User: The target is the DUF218 domain-containing protein from Jannaschia, possibly just one domain of it.

Target sequence: MIAQSPTALVLGAAVRPDGTASPTLRLRVGHAVDLFDDGRVGRICLTGGQGAHGAPEAHVARDLALSRGVSIEALLVEDRSTTTVENLIFAHRLVIGPVILVSNRWHLPRARLIAGIIGMAATVSGPRGALSLRKTMAAILREVAATPLSVVCALRWARHNGR

Starting nanobody, numbered sequentially: QVQLVESGGGLVQAGGSLRLSCAASGRTSRITTWGWFRQAPGKEREFVAVVAVSSGITDYAHSVKGRFTISRDNAKNTVYLQMNSLKPEDTAVYYCAVILRRRRRYSNWYWGQGTQVTVSS

Expert: All structures and binding effects discussed here are inferred by computation, not measured.

User: What does N108H + W109K do?

Expert: The predicted effect is strongly negative. In the binder's CDR3, Trp109 hydrogen-bonds to the backbone of target Leu66 and rests against Gly69, while Asn108 only grazes Gly69. The variant has no reliable pose to inspect. Trading a rigid indole for a flexible, charged lysine is the likelier cause, though the edits come together.

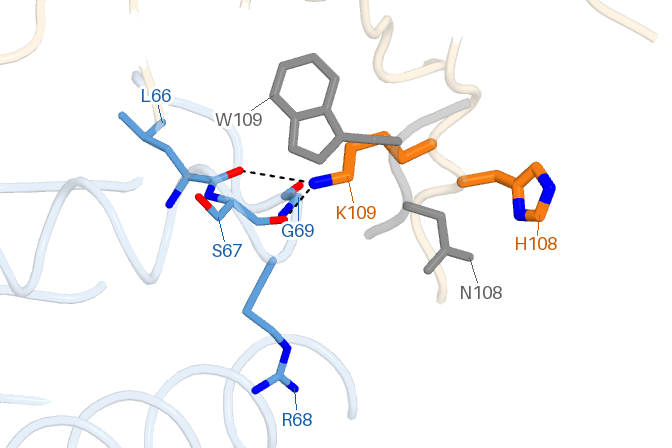
W109K and N108H near target Leu66 to Gly69, with old side chains gray, new ones orange and target residues blue. Each close-up shows one of several predicted models, with close polar atoms joined by dashes; the discussion ignores those that don't recur across predictions.

User: How about Y106I + S107T?

Expert: This has a positive predicted effect and becomes the baseline. Binder Tyr106 hardly reaches target Asp37, whereas Ile106 nestles against Phe36, Asp37, Gly69 and Val70, where a helix meets a loop. Binder Arg105 also gains packing and a backbone hydrogen bond at Phe36. Thr107 stays as peripheral as the serine, so the compact isoleucine's fit is the more plausible source of the gain.

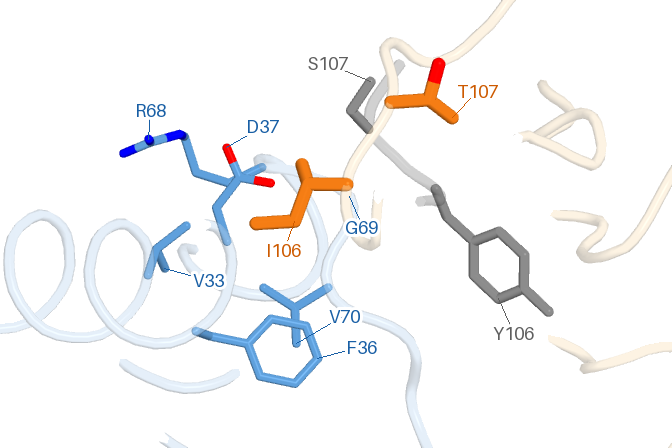
Y106I and S107T near target Phe36, Asp37, Gly69 and Val70, with the old binder laid onto the new pose.

User: And S55T + I99V?

Expert: The predicted effect is negative. In CDR2, Thr55 keeps the serine's hydrogen bond and packing with target Glu73. In CDR3, however, Val99 is a carbon shorter than isoleucine and loses touch with target Gly69. That is the visible loss, but it isn't isolated.

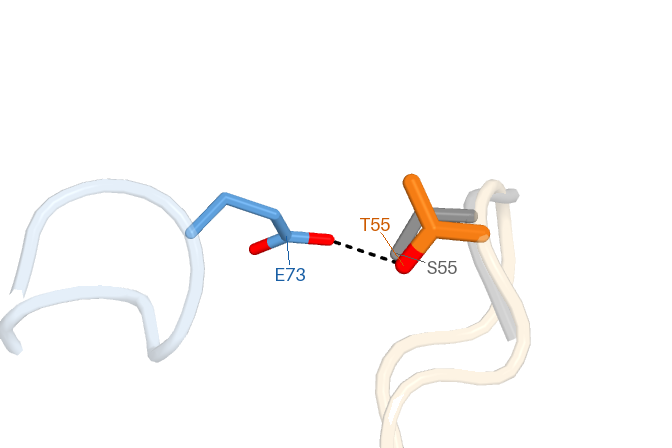
S55T beside target Glu73.

User: What happens with S55H + D59Q + R102Y?

Expert: A large negative effect is predicted. Bulky His55 loses the hydrogen bond to target Glu73. Also in CDR2, Asp59's salt bridge to target Arg62 gives way to a hydrogen bond from neutral Gln59, which also touches Ile72. Binder position 102 has no lasting contact either way. Elsewhere, binder Ile57 leaves Ile72 and Arg105 loses its bond to Phe36, so the damage seems to spread.

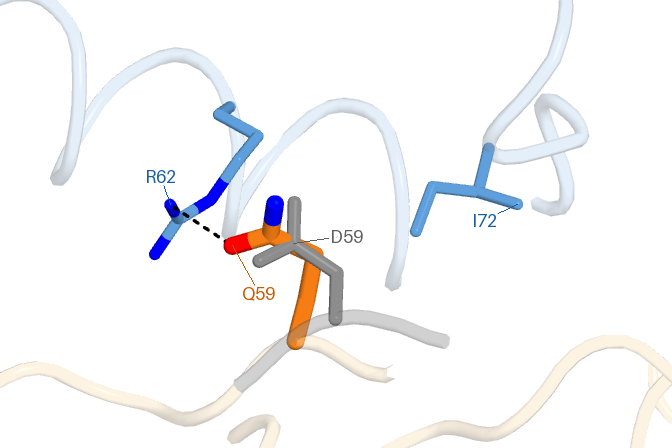
D59Q with target Arg62 and Ile72.

User: What about I99T + R105G + I106P?

Expert: Here the predicted effect is negative, with all the edits in CDR3. Thr99 no longer reaches target Gly69. Glycine removes the Arg105 side chain, which hydrogen-bonds to the backbone of target Phe36 and Val41. Pro106 keeps only Asp37 from the isoleucine's patch. Any of these losses could contribute.

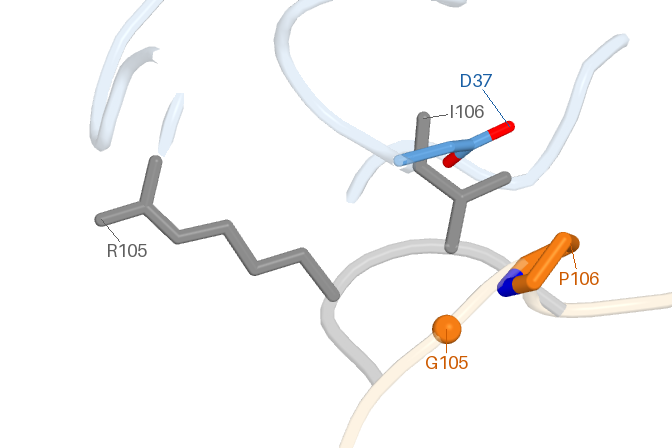
R105G and I106P near target Asp37, with the old binder laid onto the new pose.

User: How does R104N + I106L + W109S fare?

Expert: Its predicted effect is strongly negative, and no dependable pose emerges. Binder Arg104 has no steady contact to lose, and leucine preserves the hydrophobic character of Ile106. Serine, though, is probably too short to replace Trp109's hydrogen bonds to the backbone of target Leu66 and Ser67, making it the main suspect.

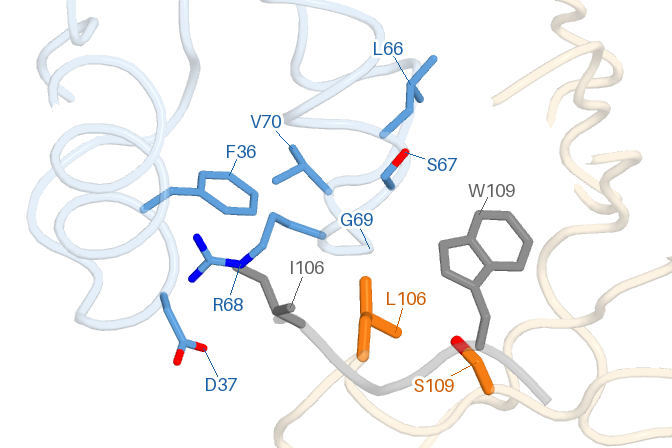
I106L and W109S near target Phe36, Asp37 and Leu66 to Val70, with the variant laid onto the earlier design's pose.

User: What comes of W34Y + I57E + I106P?

Expert: The effect is predicted to be very negative. Binder position 34, in CDR1, stays off the target. Glu57 in CDR2 keeps the isoleucine's contact with target Ile72 and adds a salt bridge to Arg62, but Pro106 retains only Asp37. Binder Thr107 gains a backbone bond at Gly69, while Ser55 loses packing on Glu73 and Trp109 its bond to Ser67. A new salt bridge evidently doesn't guarantee a better design.

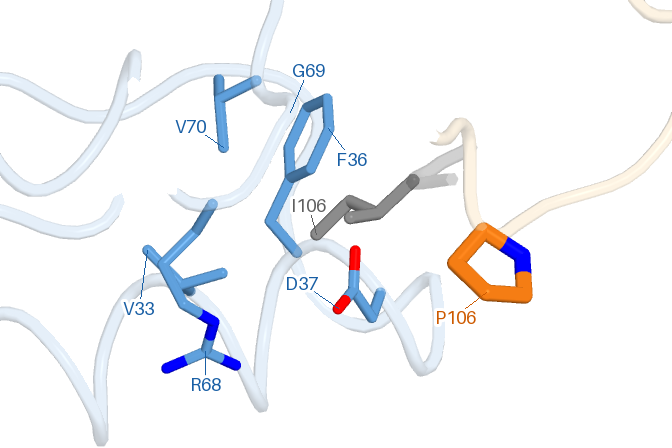
I106P near target Phe36, Asp37, Gly69 and Val70.

User: And R104N + R105V + T107M?

Expert: The predicted effect is sharply negative, leaving no trustworthy pose. Valine's side chain cannot make Arg105's hydrogen bonds to the target backbone, and methionine adds bulk where Thr107 skims target Arg68 and Gly69. Without a pose, I can't separate these from the edit at binder position 104.

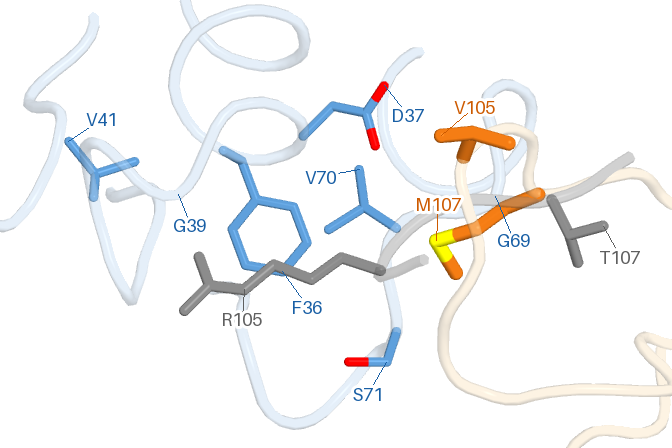
R105V and T107M near target Phe36, Val41 and Gly69, with the variant laid onto the earlier design's pose.

User: What does S55G + R104Y do?

Expert: It has a large negative predicted effect, again without a credible pose. Glycine removes the binder hydroxyl that bonds to target Glu73 and may loosen CDR2. Arg104 makes no steady contact, although a tyrosine there could alter the shape of CDR3.

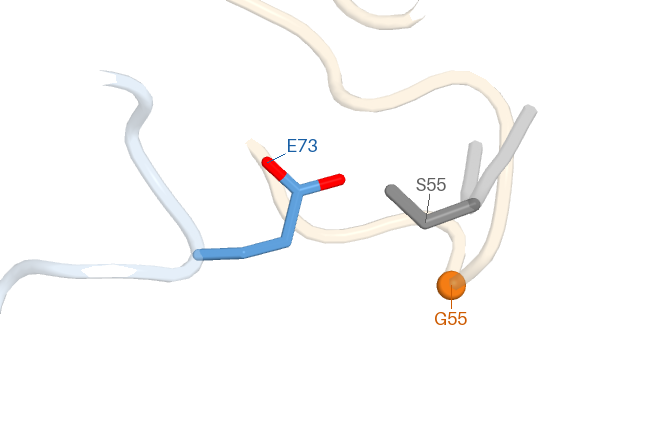
S55G beside target Glu73.

User: What about I57M + R104Q?

Expert: The predicted effect is neutral, so the baseline stays. Met57 covers target Ile72 as the isoleucine does and extends to Glu73, suggesting that another flexible hydrophobe can serve here. Binder Gln104, like the arginine, stays clear of the target.

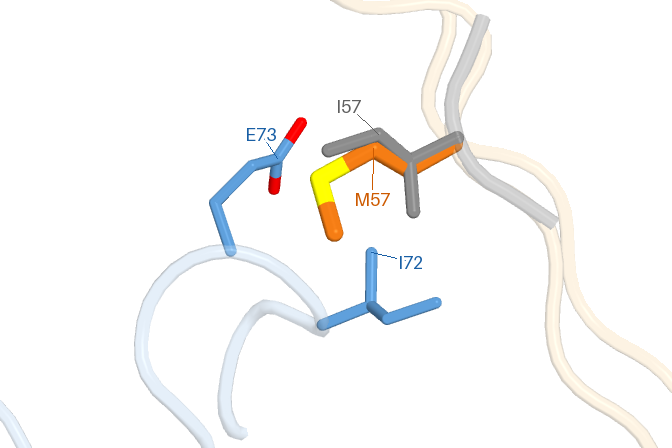
I57M with target Ile72 and Glu73.

User: How about T107M + W109Y?

Expert: For this pair the predicted effect is strongly negative. Binder Tyr109 keeps the hydrogen bond to the backbone of target Leu66, but only leans on Ser67, where tryptophan forms a bond. Met107 brushes Arg68 and Gly69 just as threonine does. Such modest contact changes don't fully explain so large a drop.

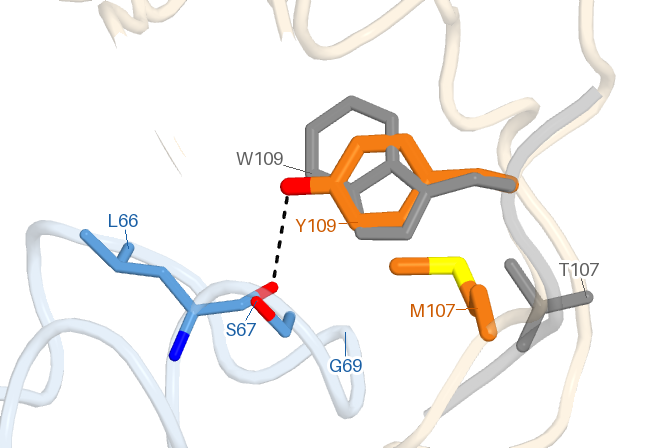
W109Y and T107M near target Leu66, Ser67 and Gly69.

User: And I57P + I106P?

Expert: A heavily negative effect is predicted, with no reliable placement on the target. The edits replace the binder isoleucines that lie against target Ile72 and the Phe36 patch. Proline offers less reach and restricts the backbone, so it may disturb CDR2 and CDR3 at once.

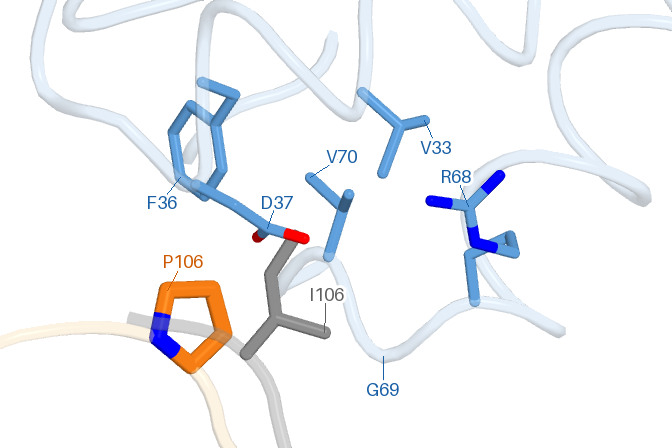
I106P by target Val33, Phe36, Asp37 and Arg68 to Val70.

User: What happens with R104M + I106N + W109I?

Expert: The predicted effect is strongly negative, and the pose shifts. Binder Met104 stays out of contact, and Asn106 lets go of the Phe36 patch. Ile109 touches target Gly69 but has no side-chain donor for the Leu66 and Ser67 backbone. Binder Phe37, Val50 and Ala52 pick up packing, while Ser55, Ile57 and Arg105 lose contacts. The new packing apparently can't replace the CDR3 anchors.

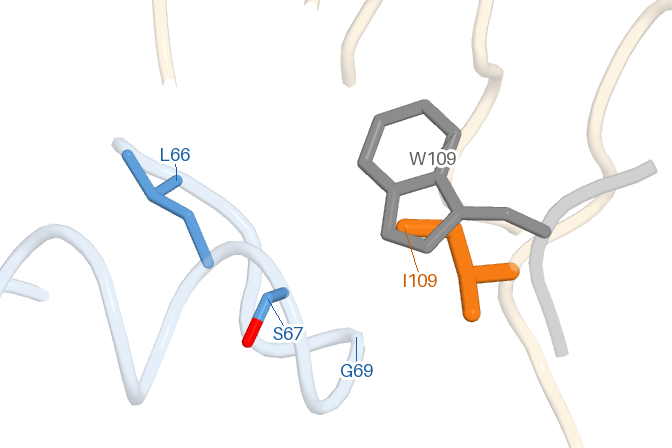
W109I near target Leu66, Ser67 and Gly69.

User: What does A52S + R105G + I106P give?

Expert: Overall the predicted effect is neutral, and the baseline is unchanged. Binder Gly105 and Pro106 again shed most contacts at those positions. But Ser52 in CDR2 hydrogen-bonds to target Glu73, which alanine only grazes, and Thr107 bonds to the Gly69 backbone. The same CDR3 pair is negative alongside I99T, so the new serine, the retained Ile99 or both may make the difference.

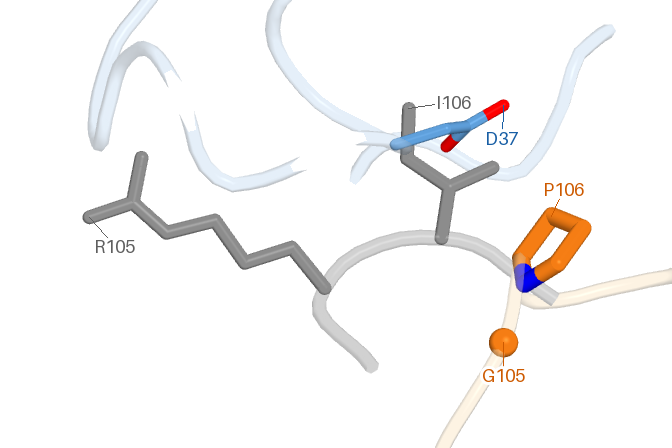
R105G and I106P beside target Asp37, with the old binder laid onto the new pose.

User: How does G56Y + N108P fare?

Expert: The predicted effect is positive, making this the baseline. Neither binder position, 56 in CDR2 or 108 in CDR3, touches the target steadily before or after. Binder Val50 gains packing against target Ile72, while Trp109 loses its bond to Ser67. The contacts don't explain the gain, though replacing a glycine and adding a proline might stiffen the loops in a useful shape.

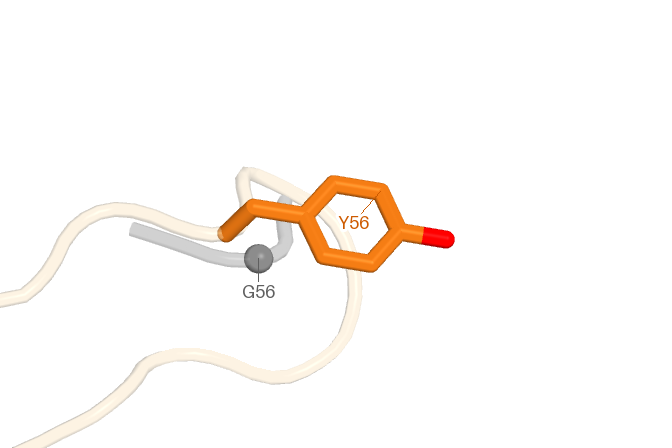
G56Y, with no target residue close enough to be drawn.

User: What about D59N + R105E + T107N?

Expert: That has a strongly negative predicted effect. Binder Asn59 hydrogen-bonds to target Arg62 and touches Ile72, but gives up the salt bridge, as glutamine does. Glu105 cannot donate to the Phe36 and Val41 backbone, and puts negative charge beside target Asp37. Asn107 remains marginal. Binder Trp109 regains its Ser67 bond and Val50 leaves Ile72. The charge changes look the likeliest causes.

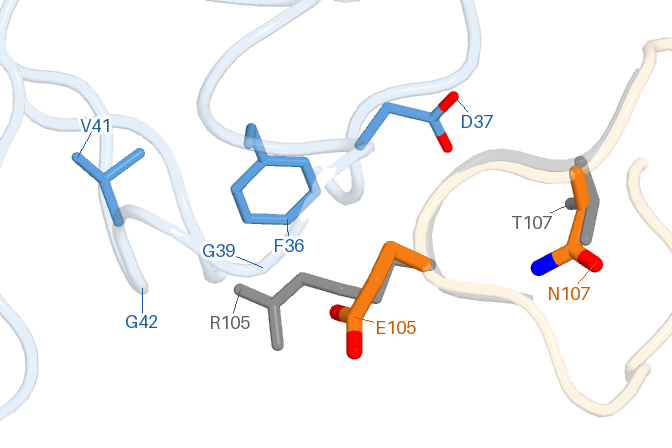
R105E and T107N near target Phe36, Asp37 and Val41.

User: And S55D + I57P + I99L?

Expert: The effect is predicted to be negative. Binder Asp55 loses contact with target Glu73, plausibly through like-charge repulsion, and Pro57 only skims Ile72. Leu99 preserves the contact with Gly69. Binder Ser54 and Tyr56 engage Glu73 instead, seemingly without making up the loss.

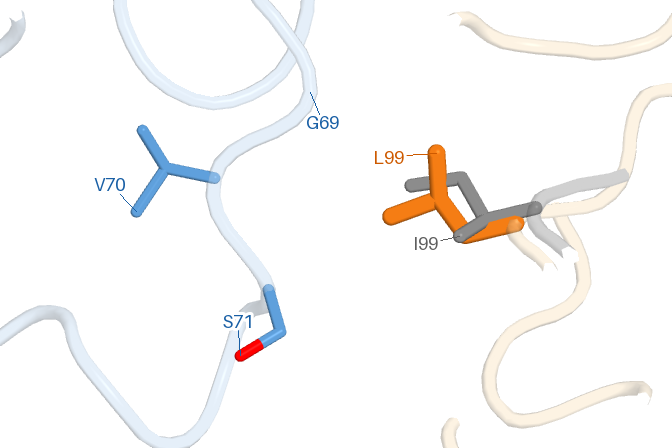
I99L near target Gly69, Val70 and Ser71.

User: What does I99Q + R105Q + I106R do?

Expert: The predicted effect is positive, and the variant becomes the baseline. Binder Arg106 still lies against target Phe36 and Gly69, and although it gives up Val33 and Val70, it adds a salt bridge to Asp37 and a hydrogen bond to the Arg68 backbone. Gln105 keeps the arginine's bonds to the Phe36 and Val41 backbone, so these need no positive charge. Gln99 only brushes the Gly69 loop, while binder Thr107 gains a backbone-to-backbone bond with Gly69. Arg106 is the most plausible driver, though it isn't isolated.

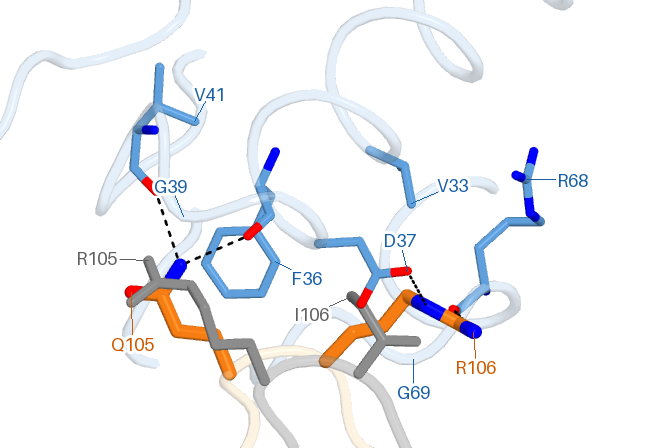
I106R and R105Q with target Phe36, Asp37, Val41, Arg68 and Gly69.

User: Which design is best overall, and what does this target want?

Expert: The best is that last variant, which carries G56Y + I99Q + R105Q + Y106R + S107T + N108P relative to the start. Their combined predicted effect is strongly positive, and the modelled interface is confident.

Final sequence: QVQLVESGGGLVQAGGSLRLSCAASGRTSRITTWGWFRQAPGKEREFVAVVAVSSYITDYAHSVKGRFTISRDNAKNTVYLQMNSLKPEDTAVYYCAVQLRRRRQRTPWYWGQGTQVTVSS

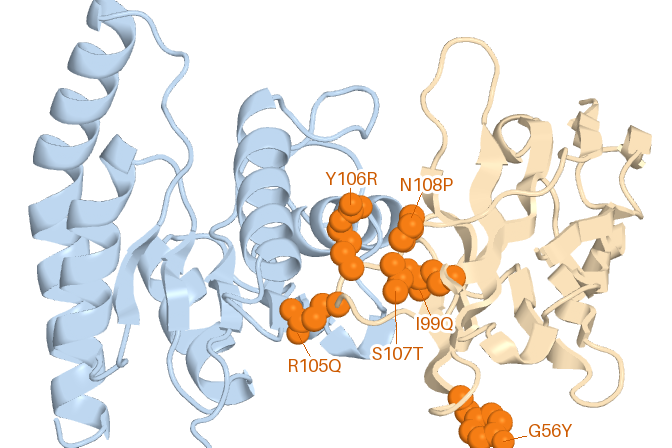
The whole final complex, with the target pale blue, the binder pale orange and side chains that differ from the start as orange spheres.

In CDR3, the predictions favor tryptophan at 109, bonding to the backbone of target Leu66, and a hydrogen-bond donor such as glutamine or arginine at 105 for the Phe36 and Val41 backbone. Position 106 does well with a side chain that packs against Phe36 and Gly69, especially an arginine that also pairs with Asp37. Threonine at 107 and proline at 108 accompany them.

In CDR2, they favor serine at 55 for target Glu73, isoleucine or methionine at 57 over Ile72, and aspartate at 59 for Arg62. Tyr56 may help indirectly. The binder framework, never edited, supplies the rest: Phe37 and Phe47 lie on the target helix bearing Asp63, Leu66 and Ser67, Glu44 pairs with Arg26, Tyr60's backbone bonds to Arg62, and His62 rests on Ala55 and Pro56.

The predictions disfavor replacing binder Trp109 or Ser55, neutralizing Asp59, putting proline at 57 or methionine at 107, and placing acidic side chains beside target Asp37 or Glu73. Every variant combines edits, so these preferences are inferences from patterns, not effects of single residues.